Designing a minibinder against a clostridial bS18 alanine N-acetyltransferase

A tryptophan, large and aromatic, sits in a loop at the binding site of the target, the [ribosomal protein bS18]-alanine N-acetyltransferase from Clostridia. The binder is a 68-residue miniprotein. All structures and binding outcomes here are computed, and none is measured.

Target sequence: MKYRLAEPADVPAIYDIETMSFKTPWSLESLQSDICSNDSAYYFVAEHDGKVVGFCGVHVILNEGHIMNVAVAPDYRGQGIGETLLRTMMAYTNLEAYTLEVRMSNRTAIRLYKRLGFTEVAIRPEYYIDEDALIMWWRKS

Starting binder: QSLIEKRKDKKKYLKHLKHIKKIFPDKKLVDEAIKTLENASLEDATELYVFWFYKIKDEGMKRDRIYQ

Predicted structure:
């Protein structure tokens, strides 16, 4: 398994994973723009035998990383790929803090973020159409 | 921080907000952010950028990131 910065050629595979992972995915055009043309964003992919099987994206503002997406292809879930994607991104960007929103019901993702050192900070009511969001932060010691 | 660094930072902030306008559906909110930041003093620019990014994230992310 190889972990690396996303390249423009990865966008179709990232879009496929996006559509498999989210009920209201970003459009292909939005993903292409954010991956290829946003100097304030960094995207990383997990690659197995030349196939992109996971990705994550972060927007950097000042010394804070705002995690936008973390997704792994269904057949590759439960293997620690999402955790390694995030560790790879955090090591590369080396920021003072990171933050994300996650569905309150997504216990697997919340446990993963806690293993990375994220803590629960706030609840944002009705952030998702059918669910509240949990806001989590990681801060450099 | 020097005036040169503050000017460079303000330009970077504006570039990021203009990019966000391309990818998020609430273009009026992002236009307000850009206009406000363009008119800001260098001393206020960082605070306004952070304020508008969080405001746009809360409004735009709520609709675009419903299930992750």
């Amino acid at each position: 398994m190889k972990y690396r910065l996303a390249e423009p050629a990865d966008v179709p595979a990232i879009y496929d994973i996006e559509t498999m992972s989210f009920k209201t995915p970003w459009s292909l055009e939005s993903l292409q723009s954010d991956i290829c043309s946003n100097d304030s964003a960094y995207y990383f992919v997990a690659e197995h035998d030349g196939k992109v099987v996971g990705f994550c994206g972060v927007h950097v503002i000042l010394n804070e990383g705002h995690i936008m997406n973390v997704a792994v292809a269904p057949d590759y879930r439960g293997q620690g790929i999402g955790e390694t994607l995030l560790r790879t991104m955090m090591a590369y960007t080396n920021l003072e803090a990171y933050t994300l929103e996650v569905r309150m019901s997504n216990r697997t993702a919340i446990r993963l973020y806690k293993r990375l050192g994220f803590t629960e900070v706030a609840i944002r009511p009705e952030y998702y159409i059918d669910e509240d969001a949990l806001i989590m932060w990681w801060r450099k010691s | 921080q020097s005036l040169i660094e503050k000017r460079k930072d303000k330009k970077k902030y504006l570039k990021h907000l203009k990019h966000i306008k391309k990818i998020f559906p609430d273009k009026k909110l992002v236009d307000e952010a850009i206009k406000t930041l363009e008119n800001a003093s260098l001393e206020d620019a960082t605070e306004l950028y952070v304020f508008w990014f969080y405001k746009i994230k809360d409004e735009g992310m709520k609709r675009d990131r419903i299930y992750q």

That tryptophan is the target's W26. The binder's first helix lies against it and the target's S30 to S40 stretch, its third helix crosses the strands around I61 and H66, and its C-terminal tail reaches F22 and Y128. Each mutant is made from, and compared with, the best design so far. Changed residues always belong to the binder.

The first mutant is I20→L/Y54→K. I20, in the first helix, has no steady contact, while Y54, in the third, hydrogen-bonds to the target's E64 and rests on H66. The pair is predicted to help binding and is carried forward. K54 stays against H66 and forms a salt bridge with E64, L20 grazes H59, and the binder's H16 and F53 now lean on H59 too. A positive charge plausibly suits the acidic partner, though either change could be responsible.

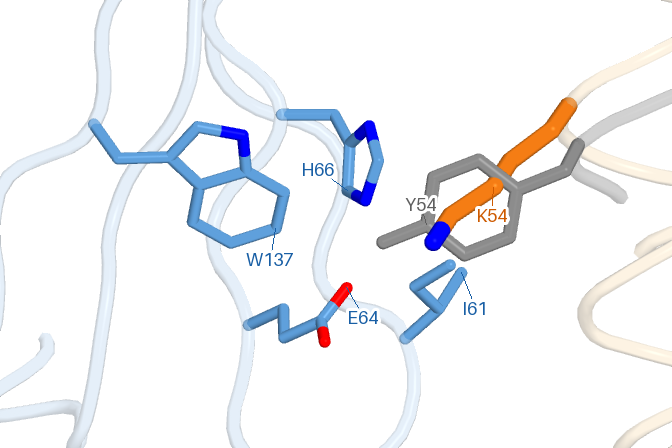
Y54→K near the target's I61, E64 and H66, with the old side chain gray, the new one orange and target residues blue. Here and below, any dashes link polar atoms that lie close in one sampled model; the description keeps to bonds found in a majority of the models.

M61→Q/I66→V alters the tail, where M61 lies against the target's M68 and I66 against its I67 and Y113. Our model estimates about the same binding, so neither change is kept. Q61 finds no steady partner, and V66 only brushes S21, F22 and V70. The lost hydrophobic contacts seem to be worth little, or to be offset elsewhere.

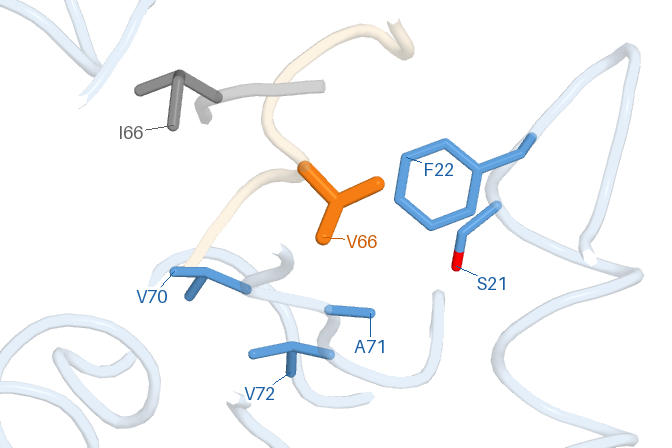
I66→V near the target's S21, F22 and V70, with the old binder laid onto the new pose.

R63→E reverses the charge of a tail residue that rests on the target's T24. If we introduce it, we expect tighter binding, and it joins the best design so far. E63 sits against F22 and K23 and hydrogen-bonds to T24 and to the backbone of K23 and T24. The binder's D64 also gains contacts with V102, Y128 and the backbone of R103. A carboxylate is well suited to accepting hydrogen bonds from a loop, and it probably helps seat the tail.

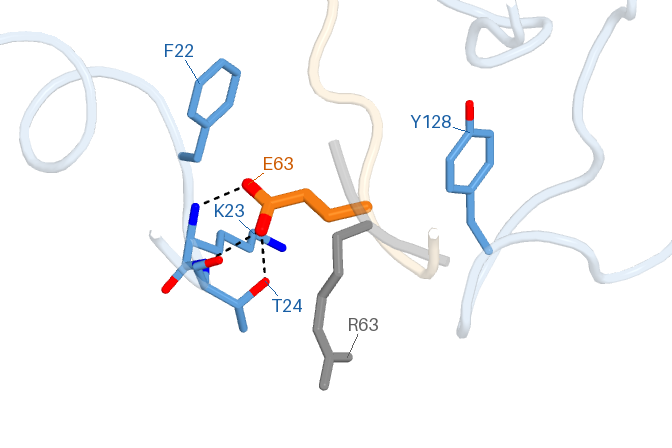
R63→E beside the target's F22, K23 and T24.

In H16→T/K54→A, the original H16 nestles against the target's S40 and H59, hydrogen-bonding to the latter, and K54 pairs with E64 and touches H66. This mutant shows a large predicted loss in affinity and is dropped. The model cannot place it reliably, so there are no new contacts to read. Shortening both side chains may loosen two helices at once, but their shares cannot be separated.

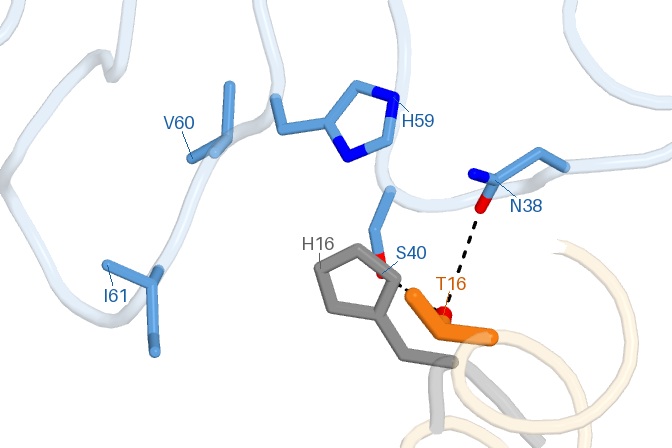
H16→T near the target's N38, S40 and H59.

K15→L/Y49→S replaces a first-helix lysine paired with the target's D39 and a third-helix tyrosine lying on I61. It is predicted to be detrimental to binding and is not kept. L15 has no steady contact, S49 scarcely reaches I61, and the binder's Y13 leaves the target's L62. Lost cover over this hydrophobic patch is a plausible cause, although the missing salt bridge may contribute.

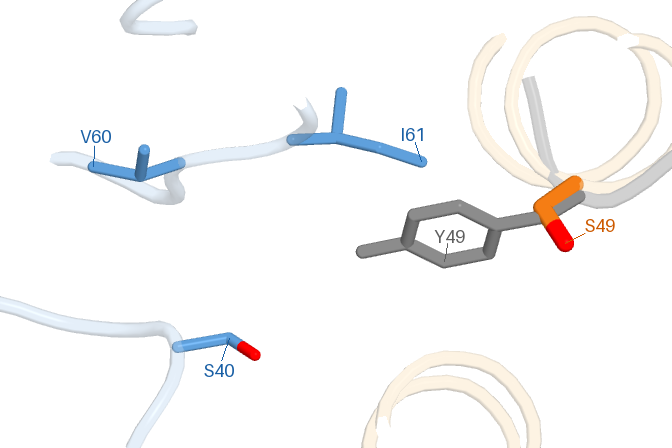
Y49→S beside the target's S40, V60 and I61.

Next is H19→T, at a first-helix histidine that touches the target's S37 and N38 and hydrogen-bonds to the S37 backbone. The computed effect is neutral, and H19 stays. T19 rests on N38 and hydrogen-bonds to it instead. One polar contact apparently substitutes for another here.

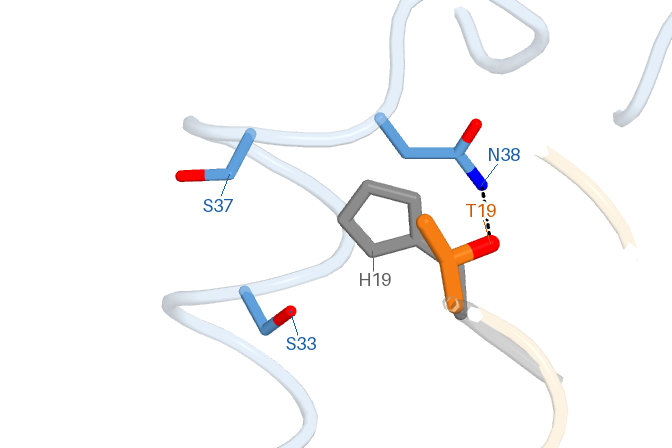
H19→T beside the target's S33, S37 and N38.

Consider R65→H. In the tail, R65 forms a salt bridge with the target's E18, lies against F22, W26 and N69, and shares a backbone hydrogen bond with V70. The change is predicted to hurt binding and is set aside. H65 keeps F22, W26 and V70, but makes only a hydrogen bond to E18 and loses N69. The binder's E63 also lets go of K23 and the T24 backbone. Histidine, shorter and mostly uncharged, probably cannot match arginine's hold in this acidic, aromatic spot.

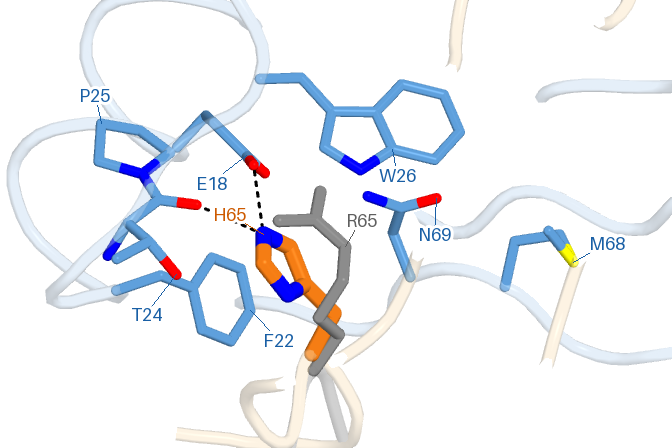
R65→H among the target's E18, F22, W26 and N69.

D58→P falls at the end of the third helix, where D58 pairs with the target's R124, touches Y127 and sits close to the like-charged E101. The model estimates diminished binding, so D58 remains. P58 lies against R124 and Y127 and makes a backbone hydrogen bond to Y127, but the salt bridge is gone. That loss likely outweighs any relief from E101, and proline may also strain the helix end.

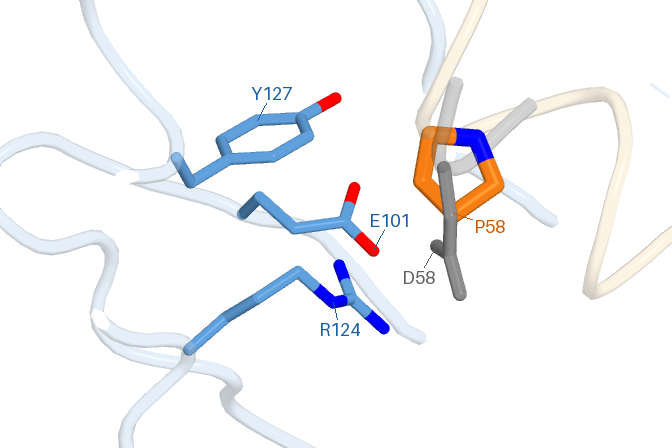
D58→P near the target's E101, R124 and Y127.

K62→L/R65→Y changes a tail lysine that only skims the target's Y127, Y128 and I129, along with the arginine bound to E18. With both introduced, we expect much looser binding, and they are discarded. L62 settles on W26 and M68, while Y65 keeps only F22. The new hydrophobic contacts seem a poor trade for the salt bridge and the V70 backbone bond, though neither change is tested alone.

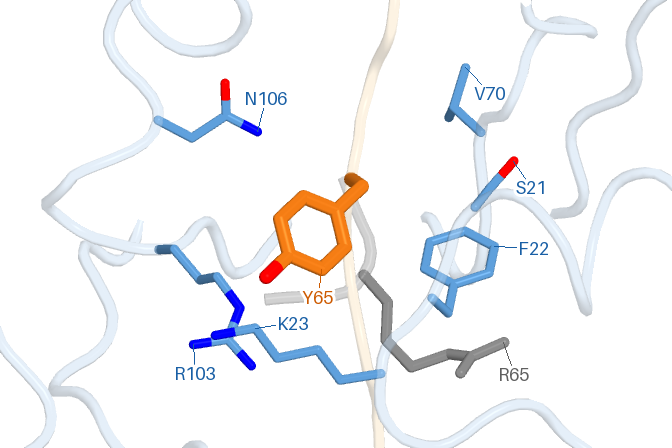
R65→Y near the target's S21, F22 and V70, with the old binder laid onto the new pose.

K15→A/D58→E involves two salt bridges, K15 with the target's D39 and D58 with R124. Predicted affinity is essentially unchanged, and the mutant is not adopted. A15 makes no steady contact, while E58 preserves the R124 bridge and adds a backbone hydrogen bond to Y127. Either acid appears to serve at 58. The D39 bridge looks dispensable, unless E58 masks its loss.

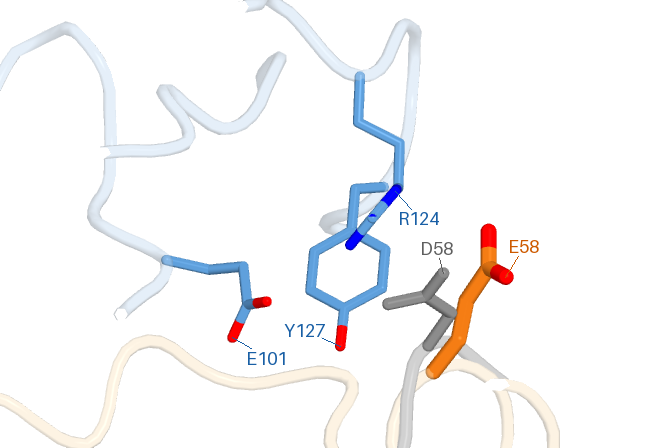
D58→E near the target's E101, R124 and Y127.

K62→E/E63→M replaces the lysine that skims the target's Y127 to I129 and the glutamate bonded to its K23 and T24. The pair is predicted to be strongly detrimental and is rejected. E62 just reaches T24, and M63 moves over to M68, E101 and Y127. The binder's F53 and K54 also lose their packing on H59 and H66, respectively. Methionine cannot make the carboxylate's hydrogen bonds, which may unseat the tail, but the charge reversal at 62 could matter too.

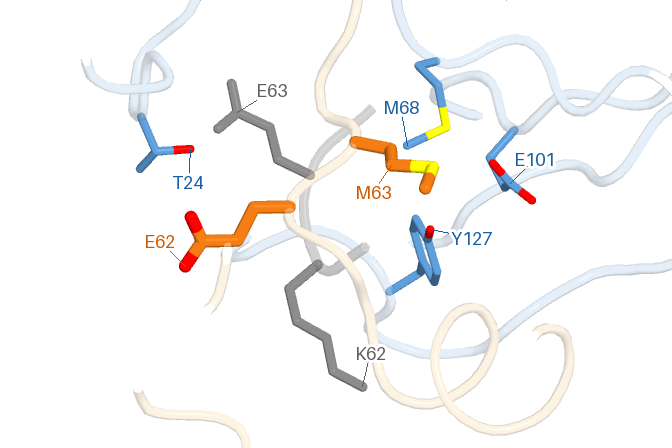
K62→E/E63→M near the target's T24, M68, E101 and Y127, with the old binder laid onto the new pose.

K15→R/D64→E keeps both charges. K15 pairs with the target's D39, and D64, in the tail, touches V102, R103 and Y128 while hydrogen-bonding to N106 and the R103 backbone. The computed effect is favorable, and this becomes the best design so far. R15 holds the same salt bridge, and E64 retains all but V102. The binder's Y67 gains packing on F22 and loses it on V70 and V72. Longer side chains may reach their partners more comfortably, but the contacts do not clearly explain the gain.

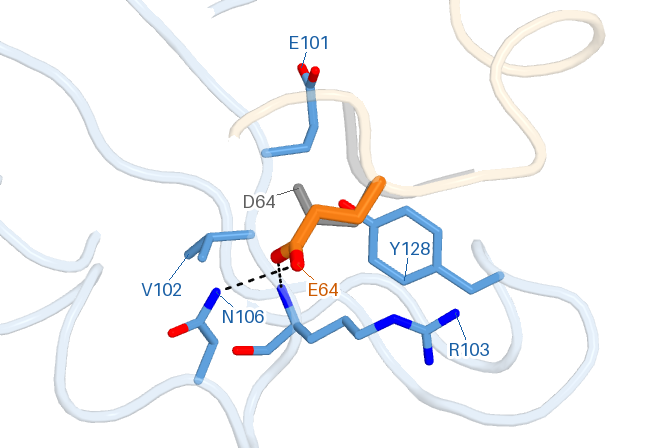
D64→E beside the target's V102, R103, N106 and Y128.

Take V50→I/R65→I. V50, in the third helix, rests on the target's L62, and R65 spans E18, F22, W26 and N69. The mutant is predicted to hurt binding severely and is not kept. I50 still rests on L62, whereas I65 only grazes F22, V70 and N106, and the binder's E63 slips off K23. The lost arginine is the likelier cause, since isoleucine offers E18 no charge.

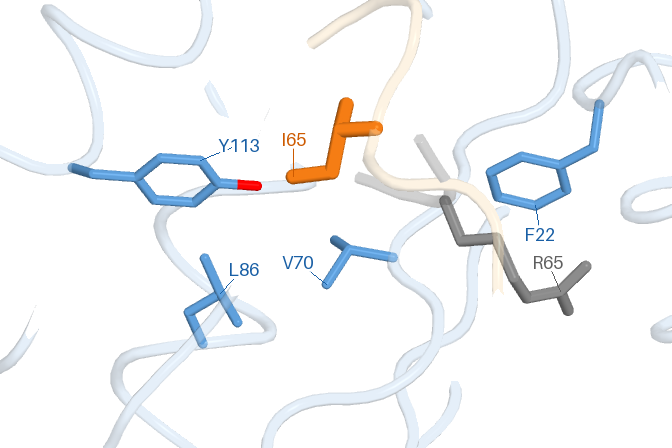
R65→I near the target's F22, V70 and Y113, with the old binder laid onto the new pose.

I23→K/R65→W changes two neighbors of the target's W26: I23, in the first helix, which also touches D34, and R65, the partner of E18. The model estimates greatly diminished binding, and the pair is dropped. No trustworthy arrangement of the complex emerges. Tryptophan cannot form the salt bridge and lysine may cover W26 poorly, but both explanations are conjecture.

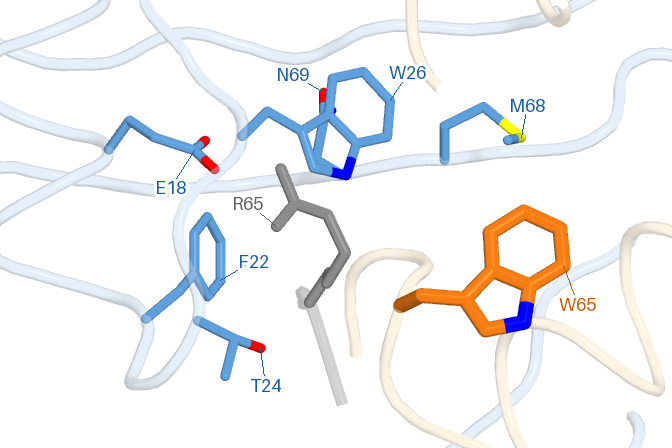
R65→W near the target's E18, F22 and W26, with the mutant laid onto the earlier design's pose.

Y67→F removes the hydroxyl from a tail residue that touches the target's F22 and bonds backbone to backbone with V70. We expect steady binding from this change, so Y67 stays. F67 keeps the V70 bond, adds another with V72 and lies against R77 instead of F22. The hydroxyl appears unimportant, as fits a residue held partly by its main chain.

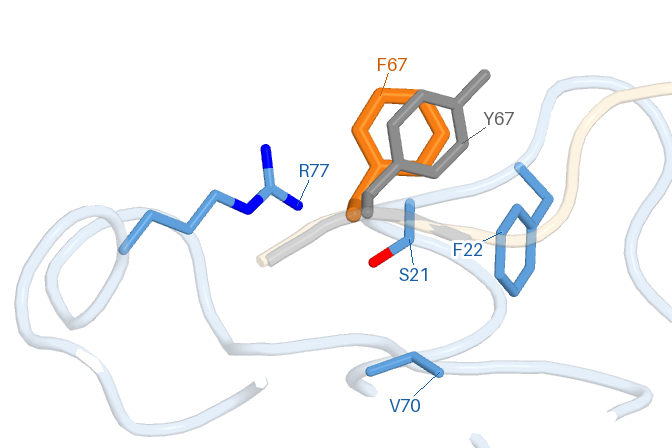
Y67→F near the target's F22, V70 and R77.

In F53→W/R65→Y, the original F53 covers the target's H59, I61 and H66 from the third helix, and R65 holds E18 and the V70 backbone. The result is a large predicted loss in affinity, and neither change is retained. W53 keeps all three partners and adds a hydrogen bond to H66, but Y65 again touches only F22. The binder shifts, and its K54 parts from the target's E64. Both mutants with Y65 fare poorly, which points to that change, although the bulkier W53 may contribute.

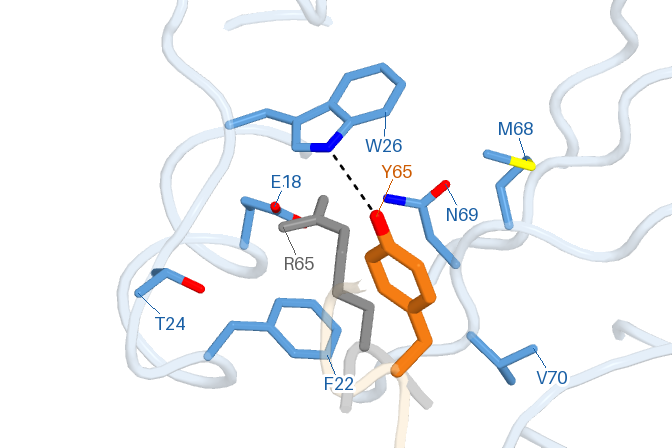
R65→Y near the target's E18, F22, W26 and V70.

H16→K/R65→L replaces the histidine set against the target's S40 and H59 and the arginine paired with E18. It is predicted to be highly detrimental and is discarded. The model finds no dependable placement for the binder. Leucine lacks arginine's charge and lysine lacks histidine's ring, so either change could be responsible.

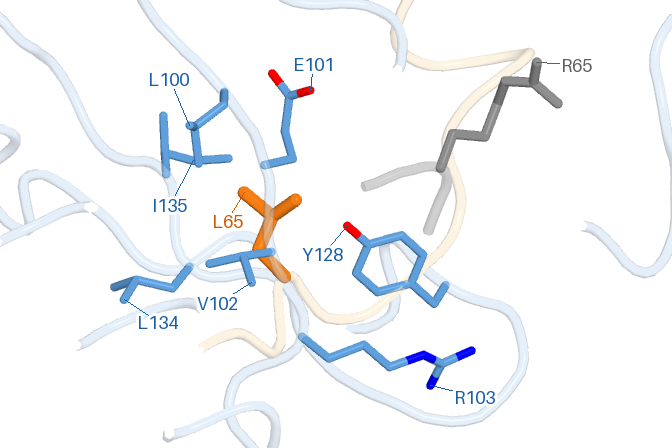
R65→L near the target's L100, E101, V102 and R103, with the mutant laid onto the earlier design's pose.

The best design overall carries K15→R/I20→L/Y54→K/R63→E/D64→E. It is predicted to bind far better than the starting binder, and its interface is modelled with confidence.

Final binder: QSLIEKRKDKKKYLRHLKHLKKIFPDKKLVDEAIKTLENASLEDATELYVFWFKKIKDEGMKEERIYQ

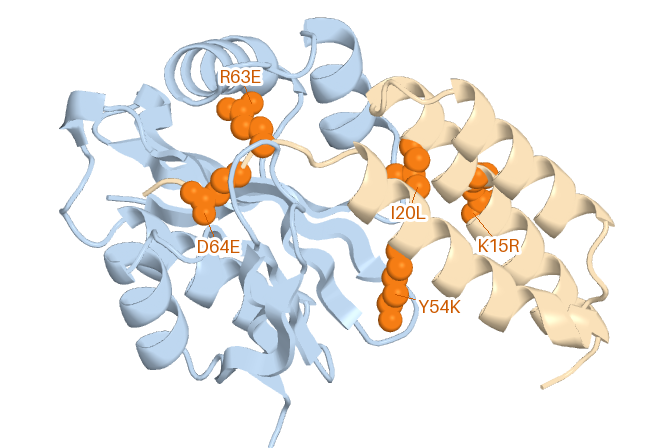
The whole final complex, with the target pale blue, the binder pale orange and the side chains that differ from the start as orange spheres.

The predictions favor a tail anchored by charged side chains. The clearest preference is arginine at binder position 65, reaching the target's E18 past F22 and W26. Every mutant that replaces it has weaker predicted binding, though only histidine is tested alone. Glutamate is favored at 63 for hydrogen bonds to the K23 and T24 loop, and the best design has another at 64, facing R103 and N106.

Along the helices, the predictions favor an acid at 58 opposite the target's R124, lysine at 54 opposite E64 and histidine at 16 against H59, although the last two rest on paired changes. The best design also keeps Y13, Y49, V50 and F53 over the target's I61 and L62 patch, and I23 on W26. Its R15 pairs with D39, a bridge that seems optional, and there is some latitude at 19, 61, 66 and 67. Proline at 58 is best avoided, as are mutants that shrink both 16 and 54 or trade the charged anchors at 63 and 65 for hydrophobic bulk.